Mutating a minibinder against a REP-associated tyrosine transposase

The target was a REP-associated tyrosine transposase from Prosthecobacter, possibly a single domain of it, and the binder was a 78-residue helical miniprotein.

Target sequence: MIDLPVDSKYPIMPNDDLPNRQRLHHDVPHWVEGGSFFFVTVNCAERGREQLTQPTVSSALLESARFYDDQHKWHITLLLLMPDHLHVILSFPRGAVMADLFRSWKRYTARQLGVVWQDGFFDHRLRNDQEEKAKHHYIRNNPVRQQLCANPEDWPHQMHWTSQGLVIGPW

Starting design: MEELIKEAAELIERISKLVAELGENSAETYFEDAVGAVKEALKEKNEKEKEELLKFYIDELKEFEEKLKKLVEEKRKQ

Co-folded model of the target and the binder:
Amino acid sequence: MIDLPVDSKYPIMPNDDLPNRQRLHHDVPHWVEGGSFFFVTVNCAERGREQLTQPTVSSALLESARFYDDQHKWHITLLLLMPDHLHVILSFPRGAVMADLFRSWKRYTARQLGVVWQDGFFDHRLRNDQEEKAKHHYIRNNPVRQQLCANPEDWPHQMHWTSQGLVIGPW
Amino acid sequence: MEELIKEAAELIERISKLVAELGENSAETYFEDAVGAVKEALKEKNEKEKEELLKFYIDELKEFEEKLKKLVEEKRKQ
Repeated sequence: MIDLPVDSKYPIMPNDDLPNRQRLHHDVPHWVEGGSFFFVTVNCAERGREQLTQPTVSSALLESARFYDDQHKWHITLLLLMPDHLHVILSFPRGAVMADLFRSWKRYTARQLGVVWQDGFFDHRLRNDQEEKAKHHYIRNNPVRQQLCANPEDWPHQMHWTSQGLVIGPW
Repeated sequence: MEELIKEAAELIERISKLVAELGENSAETYFEDAVGAVKEALKEKNEKEKEELLKFYIDELKEFEEKLKKLVEEKRKQ
């Protein structure tokens, strides 16, 4: 597990007047308009141990992440749980600090659900619609690639954004 | 296209050594996913789409390499 202190290894993503970016292909809520999308990977401390996909844990994790979305702390377009890590594509409102939000969410879920997270996370900024589509496709197929299900539509440990909001469960 | 594949392979080779030296689960997971993404991109039948995916994943690998170099340097100081 990479031990990444909050304050020194990951850039704070300031909401300043950055150059124009290629627009995303879907409508975003107004409170994240103009912001970047990020692909983020968050790991459990113990690799190979199933923590996140146990049924009651899985549903509670997804619901807690949706709650942060409902509170406008972040905007998720895809979150997928693997047994020992998760992938999420999301954006943030102006002034939000990604590291603080993940730290608070990890602390909350550790306390409420007993998940043992590794410190830190890895992120990559998505520069345009093509990169977002590629990463969405990659994430959705991860359970099939790991032979945990036959079709990406069958994986229950996920949620994705639709015109009706975040939908939890299989595609 | 041949040049992009060579670039990705060279990146993957360099990164594998950094990941092995660091010995952290999260780096290993991220690396395995990144390699898998490159392998999937190579299966893309549309050559223009394949090129775009490879360029994206190469950029991701370069960013990952930079983060790994910093972490390995910090580990060496301990």

All structures and binding effects here are model predictions, and experiments might show something different.

The starting design met the target with its second and third helices. On helix 2, Glu28 and Glu32 formed salt bridges with the target's Arg47, Thr29 and Tyr30 rested on its strands, and Asp33, Ala37 and Glu40 reached the helical region bearing Tyr138 and Arg145. Helix 3 placed Phe56 against the target's Glu131, Ala134 and Lys135, and Phe64 and Leu71 against its Phe122. Each variant was made from, and compared with, the best design up to that point, called the baseline.

1. F56I increased predicted affinity and was carried forward. On binder helix 3, phenylalanine had lain against the target's Glu131, Ala134 and Lys135, whereas isoleucine sat against Gln130 and Glu131. Binder Glu52 also gained a hydrogen bond to target Gln130. The smaller side chain may have let the helix settle more comfortably on this largely polar patch.

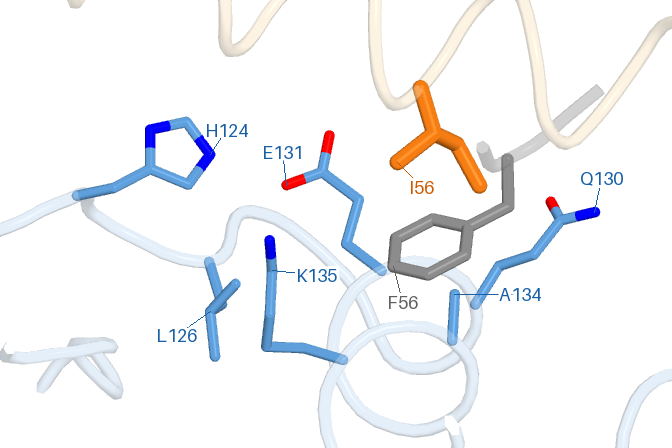
F56I near target Gln130, Glu131, Ala134 and Lys135, with the old side chain gray, the new one orange and target residues blue. Here and below, any dashes link polar atoms that lie close in one sampled model; some don't hold up in repeat predictions, and the text doesn't count them.

2. N25I/A27L was predicted to be damaging and was dropped. Early in helix 2, isoleucine touched the target's Asn43, Arg47 and Gln118 but lost asparagine's hydrogen bond to the Ala45 backbone. Binder Leu27 contacted target Phe122, as alanine had, so its extra bulk found no new partner. Either mutation could have been responsible.

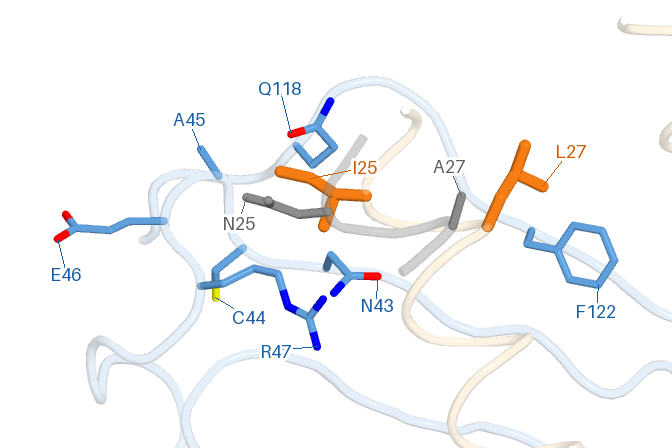
N25I/A27L with target Asn43, Ala45, Arg47, Gln118 and Phe122.

3. With T29S, predicted affinity fell, so threonine stayed. Serine preserved the hydrogen bond from helix 2 to the target's Asn43 and the contact with His85, but no longer reached Thr41. Threonine's additional methyl group probably supplied useful packing against the strand.

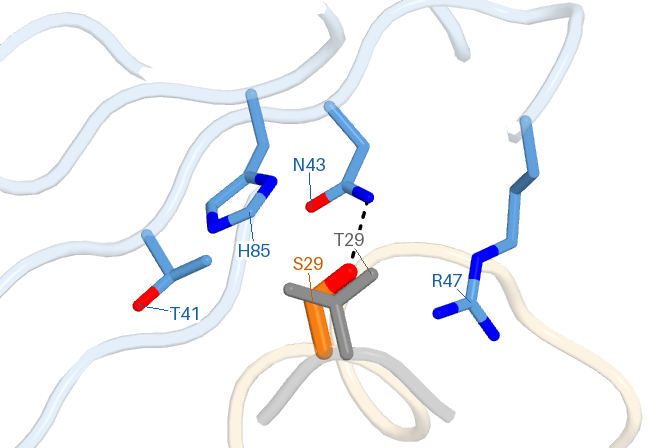
T29S beside target Thr41, Asn43 and His85.

4. K43L/E60Q decreased predicted affinity and was set aside. Binder position 43 had no lasting target contact with either side chain. On helix 3, Gln60 still lay against the target's His124 and also met Glu131, but the salt bridge to Lys135 was gone. Losing that charge pair is a plausible cause, although it was not tested alone.

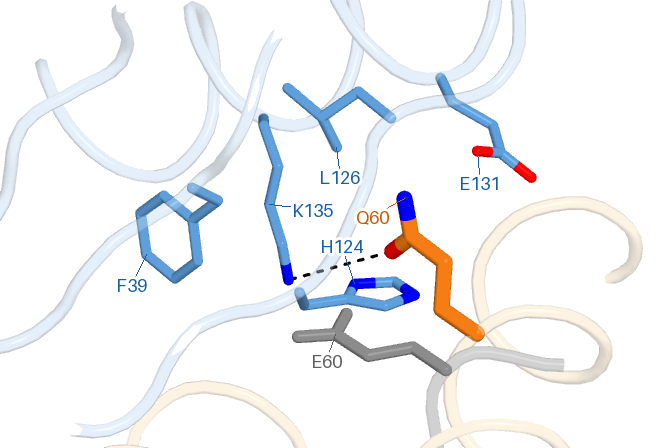
E60Q among target His124, Glu131 and Lys135.

5. Predicted affinity fell sharply with E40P/E52P, and the baseline stood. Binder Glu40 had touched target Tyr138 and paired with Arg145, while binder Glu52 had hydrogen-bonded to target Gln130. Neither proline maintained a contact. Proline also lacks the backbone amide hydrogen needed within a helix, so these mutations may have strained both binding helices.

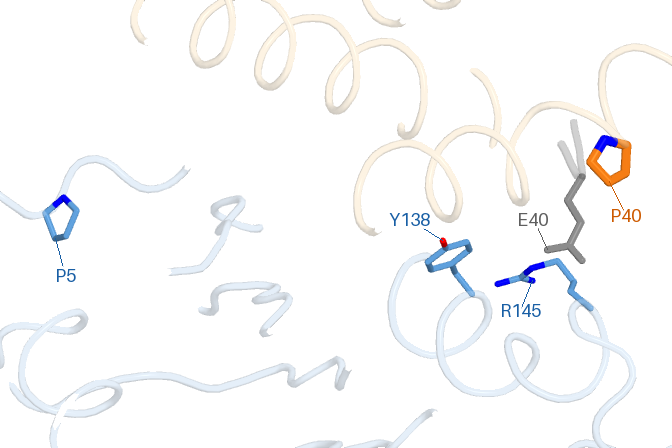
E40P with target Tyr138 and Arg145.

6. A27S/E49I lowered predicted affinity and was not kept. Binder Ser27 touched target Phe122 just as alanine had, and binder position 49 stayed out of the interface. Elsewhere, the binder's Leu68 and Leu71 lost contact with Phe122. A hydroxyl beside this ring may have unsettled the nonpolar packing, though an indirect effect of E49I is also possible.

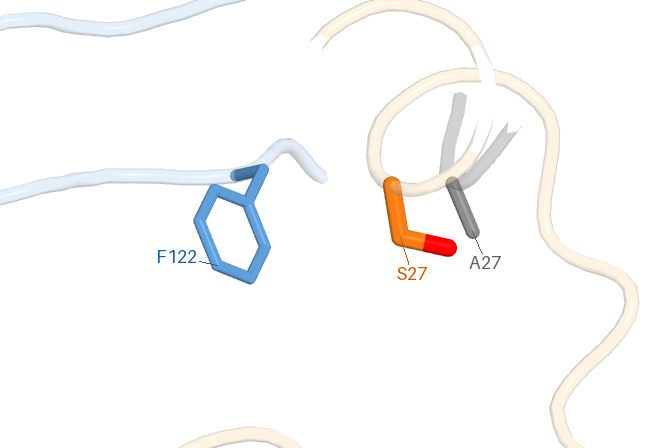
A27S next to target Phe122.

7. D33I/K43Y was predicted to be damaging, leaving the baseline in place. On helix 2, Asp33 had hydrogen-bonded to the target's His87 and, through its own backbone, to Tyr138. Isoleucine touched both, along with target Tyr10, but made neither bond. Binder Tyr43 reached target Ile12, and the binder shifted position. The new nonpolar contacts apparently did not compensate for what was disturbed.

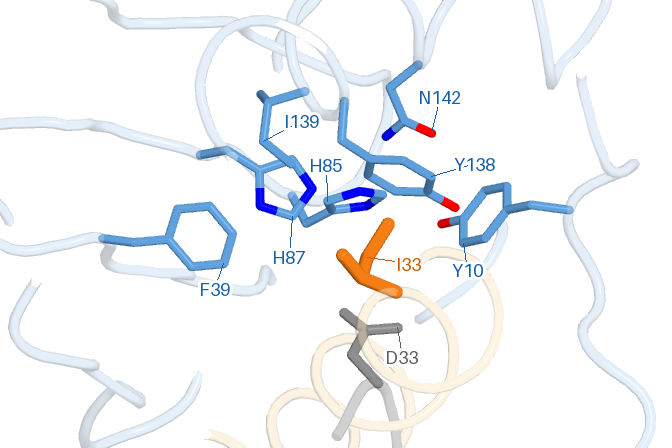
D33I among target Tyr10, His87 and Tyr138.

8. Predicted affinity rose with S26N/D59N, which became the baseline. Binder Asn26 kept serine's hydrogen bonds to target Gln118, added others to the backbone of Asn43, Asp119 and Gly120, and leaned on Phe121. An amide suits exposed backbone because it can both donate and accept hydrogen bonds. On helix 3, Asn59 gave up a salt bridge to target Arg127 but removed a negative charge near Glu131, while binder Glu63 paired with Arg127 instead. Either mutation, or both, may have helped.

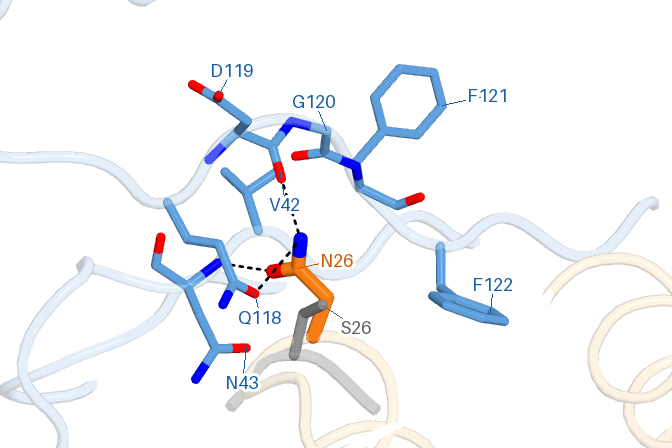
S26N with target Asn43, Gln118, Asp119, Gly120 and Phe121.

9. Y30H/F64M was predicted to be advantageous and was adopted. Binder Tyr30 had rested on the target's Phe39, Phe122 and His124. Histidine kept both phenylalanine contacts, touched Asp123 and hydrogen-bonded to Thr41, suggesting that a compact polar ring suited these strands. Binder Met64 took over phenylalanine's contact with target Phe122. The gain came even though binder Asn25 traded its bonds to the target's Cys44 and Ala45 for a bond to Asn43.

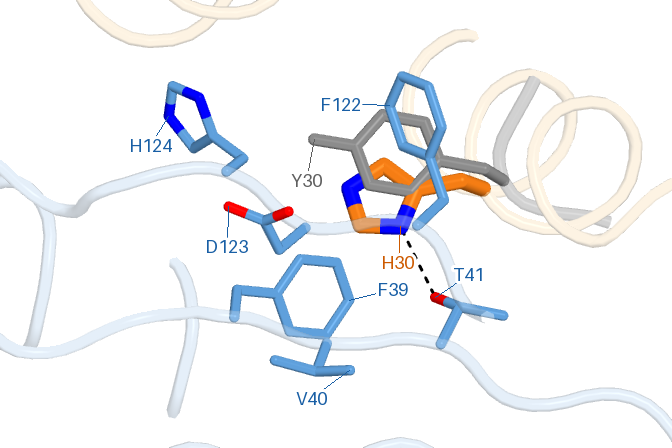
Y30H against target Phe39, Thr41, Phe122, Asp123 and His124.

10. K67M decreased predicted affinity, so lysine was retained. From helix 3, it had formed a salt bridge with the target's Asp123 and a hydrogen bond to that residue's backbone. Methionine lay against Phe122 and Asp123 but provided neither interaction, which suggests that the charged tip mattered.

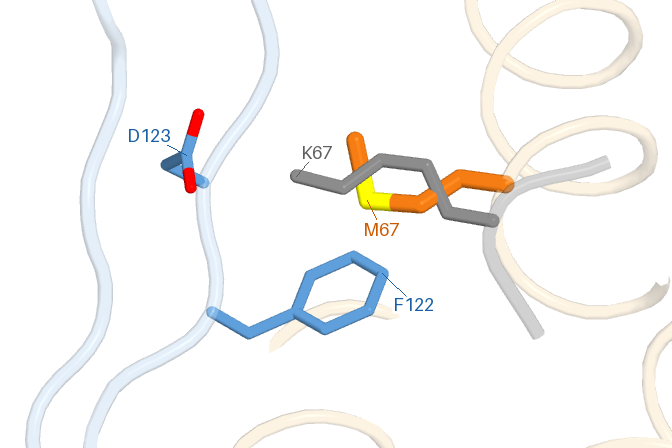
K67M beside target Phe122 and Asp123.

11. For D33G/E60H, predicted affinity fell, and the pair was discarded. In this baseline, binder Asp33 touched the target's His87 and Tyr138 and hydrogen-bonded to Asn142. Glycine offered only a backbone bond to Tyr138. Binder His60 reached target Phe39 but replaced the Lys135 salt bridge with a hydrogen bond. Both exchanges could have been costly, as could glycine's weak tendency to form helices.

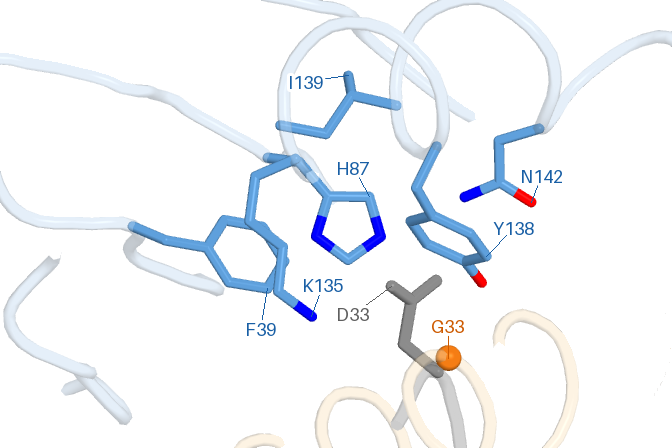
D33G near target His87, Tyr138 and Asn142.

12. N25P raised predicted affinity and joined the baseline. Asparagine's backbone hydrogen bond to the target's Asn43 gave way to proline packing against Asn43, Arg47 and Gln118, and binder Leu71 regained contact with target Phe122. Proline is often accommodated near the beginning of a helix, which may explain the contrast with positions 40 and 52.

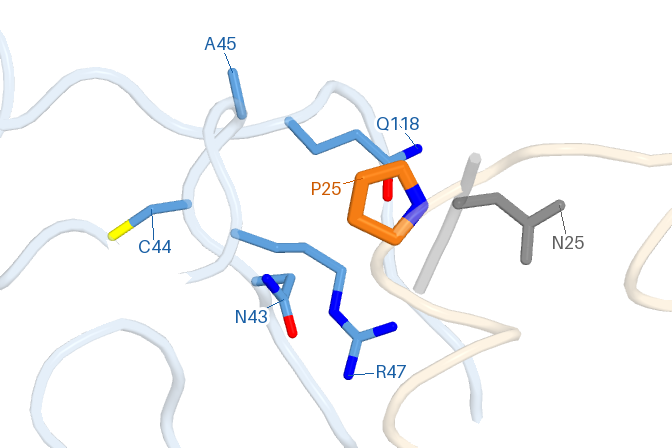
N25P with target Asn43, Arg47 and Gln118.

13. H30L was predicted to be severely damaging and was rejected. Leucine still touched the target's Phe39 and Phe122 but lost Thr41, hydrogen bond included, and Asp123. Further along helix 2, Asp33 and Ala37 lost their hydrogen bonds to target Asn142 and Tyr138, respectively. A ring at position 30 seems to have helped seat this whole stretch.

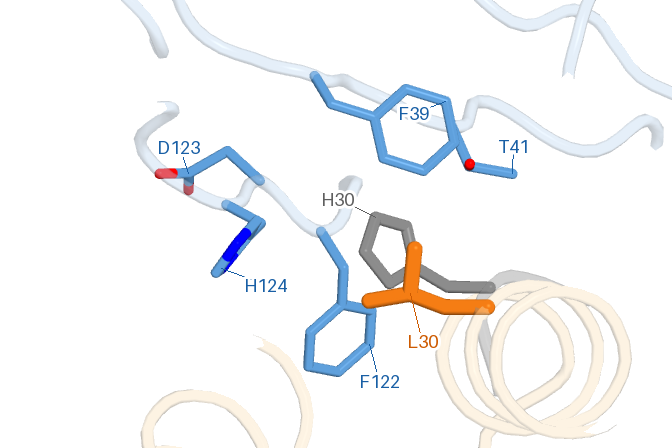
H30L among target Phe39, Thr41, Phe122 and Asp123.

14. E40G/Y57F was predicted to be tolerated, with essentially no change, and the baseline stayed. Glycine abandoned the contact with target Tyr138 and the salt bridge to Arg145. On helix 3, Phe57 settled against target Ala134, which tyrosine had only grazed, and Asn59 gained a hydrogen bond to target Glu131. Either the salt bridge contributed little or these gains offset its loss.

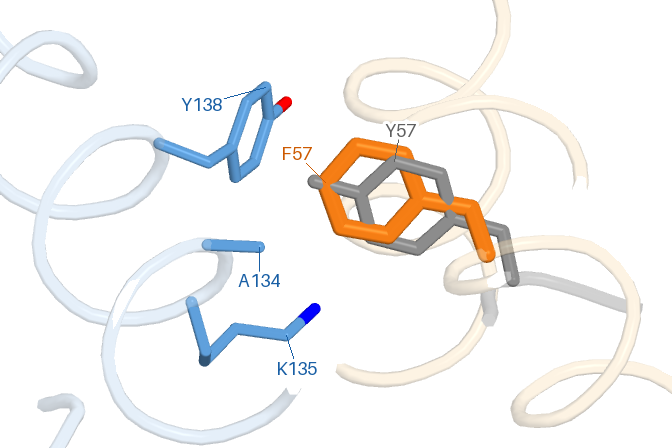
Y57F near target Ala134, Lys135 and Tyr138.

15. Predicted affinity decreased with the reversion H30Y, so histidine remained. Tyrosine covered the target's Phe39, Thr41, Phe122 and His124 but made no hydrogen bond to Thr41. Because binder Met64 was still present, this variant isolated a benefit of His30, plausibly from that bond. The penalty was milder than with leucine, consistent with some value in the ring itself.

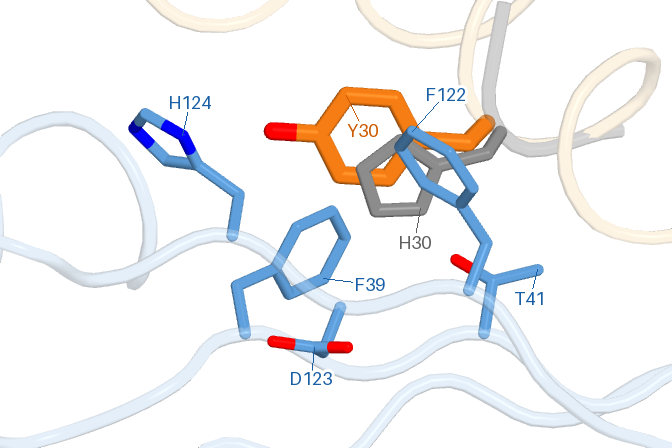
H30Y against target Phe39, Thr41, Phe122 and His124.

16. E40W/L68Y caused a large fall in predicted affinity and was left behind. Tryptophan spread over the target's His137, Tyr138, Asn141 and Arg145, hydrogen-bonding to His137 but forfeiting the salt bridge. Binder Tyr68 touched target Phe122, as leucine had. Meanwhile, binder His30 lost its packing against target Thr41 and Asp123, so bulk at either mutated site may have disturbed the centre of the interface.

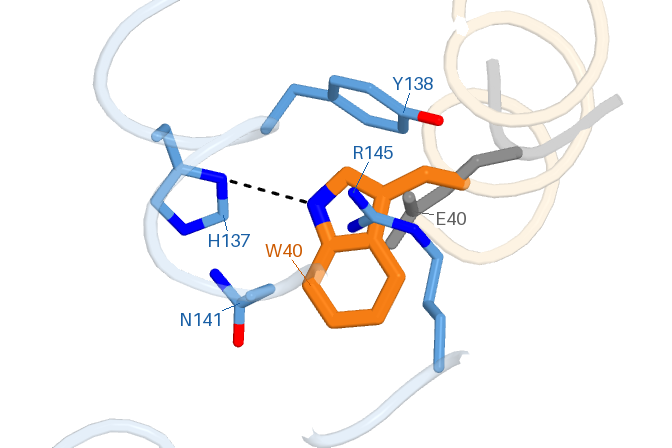
E40W with target His137, Tyr138, Asn141 and Arg145.

17. P25A left predicted affinity about the same, and proline was kept. Alanine still touched the target's Asn43 and Arg47, and its backbone hydrogen-bonded to Gln118, although binder Leu71 slipped off target Phe122. The proline ring therefore appeared dispensable when another compact residue took its place.

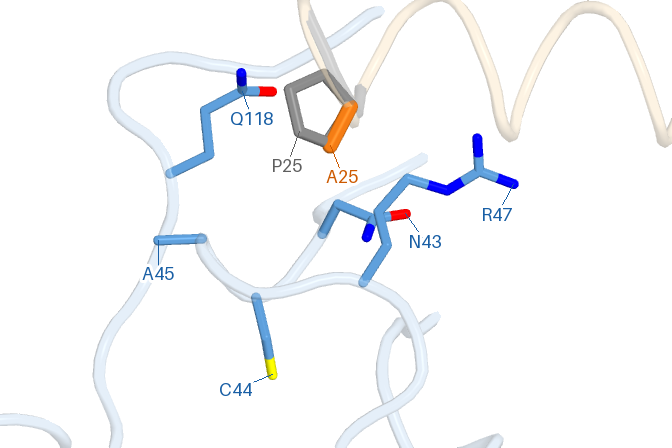
P25A beside target Asn43, Arg47 and Gln118.

The best design overall was variant 12, which carried N25P/S26N/Y30H/F56I/D59N/F64M. Its predicted affinity was far above that of the starting design, and its interface was modelled with confidence.

Final design: MEELIKEAAELIERISKLVAELGEPNAETHFEDAVGAVKEALKEKNEKEKEELLKIYINELKEMEEKLKKLVEEKRKQ

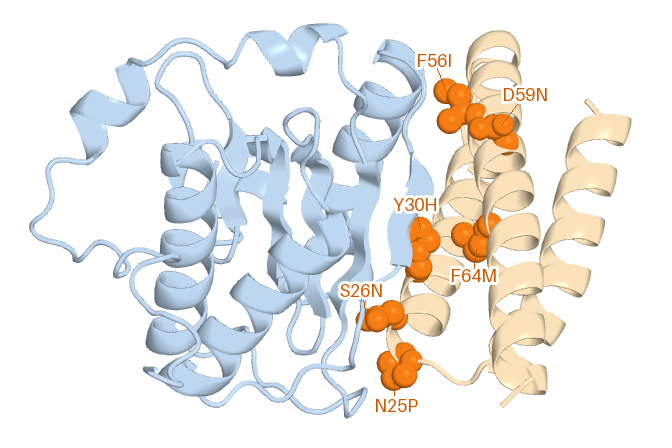
The final complex, with the target pale blue, the binder pale orange and side chains that differ from the start shown as orange spheres.

Against this target, the predictions favor a binder whose helix 2 combines close packing with well-placed hydrogen bonds. That means a compact proline or alanine at 25, threonine at 29 against target Thr41 and Asn43, and especially histidine at 30, bonding to Thr41 beside Phe39 and Phe122. Binder Asn26, reaching the target's loop backbone, and binder Asp33, near target His87 and Asn142, also appear favored, although the evidence for them came only from paired mutations.

On helix 3, the predictions favor isoleucine at 56, lysine at 67 for target Asp123, and probably glutamate at 60 for target Lys135, with nonpolar side chains at 64, 68 and 71 surrounding target Phe122. They argue against exchanging the polar anchors at 30 and 67 for purely hydrophobic residues. Less certainly, they also disfavor prolines within the helices and bulky aromatics introduced together at 40 and 68.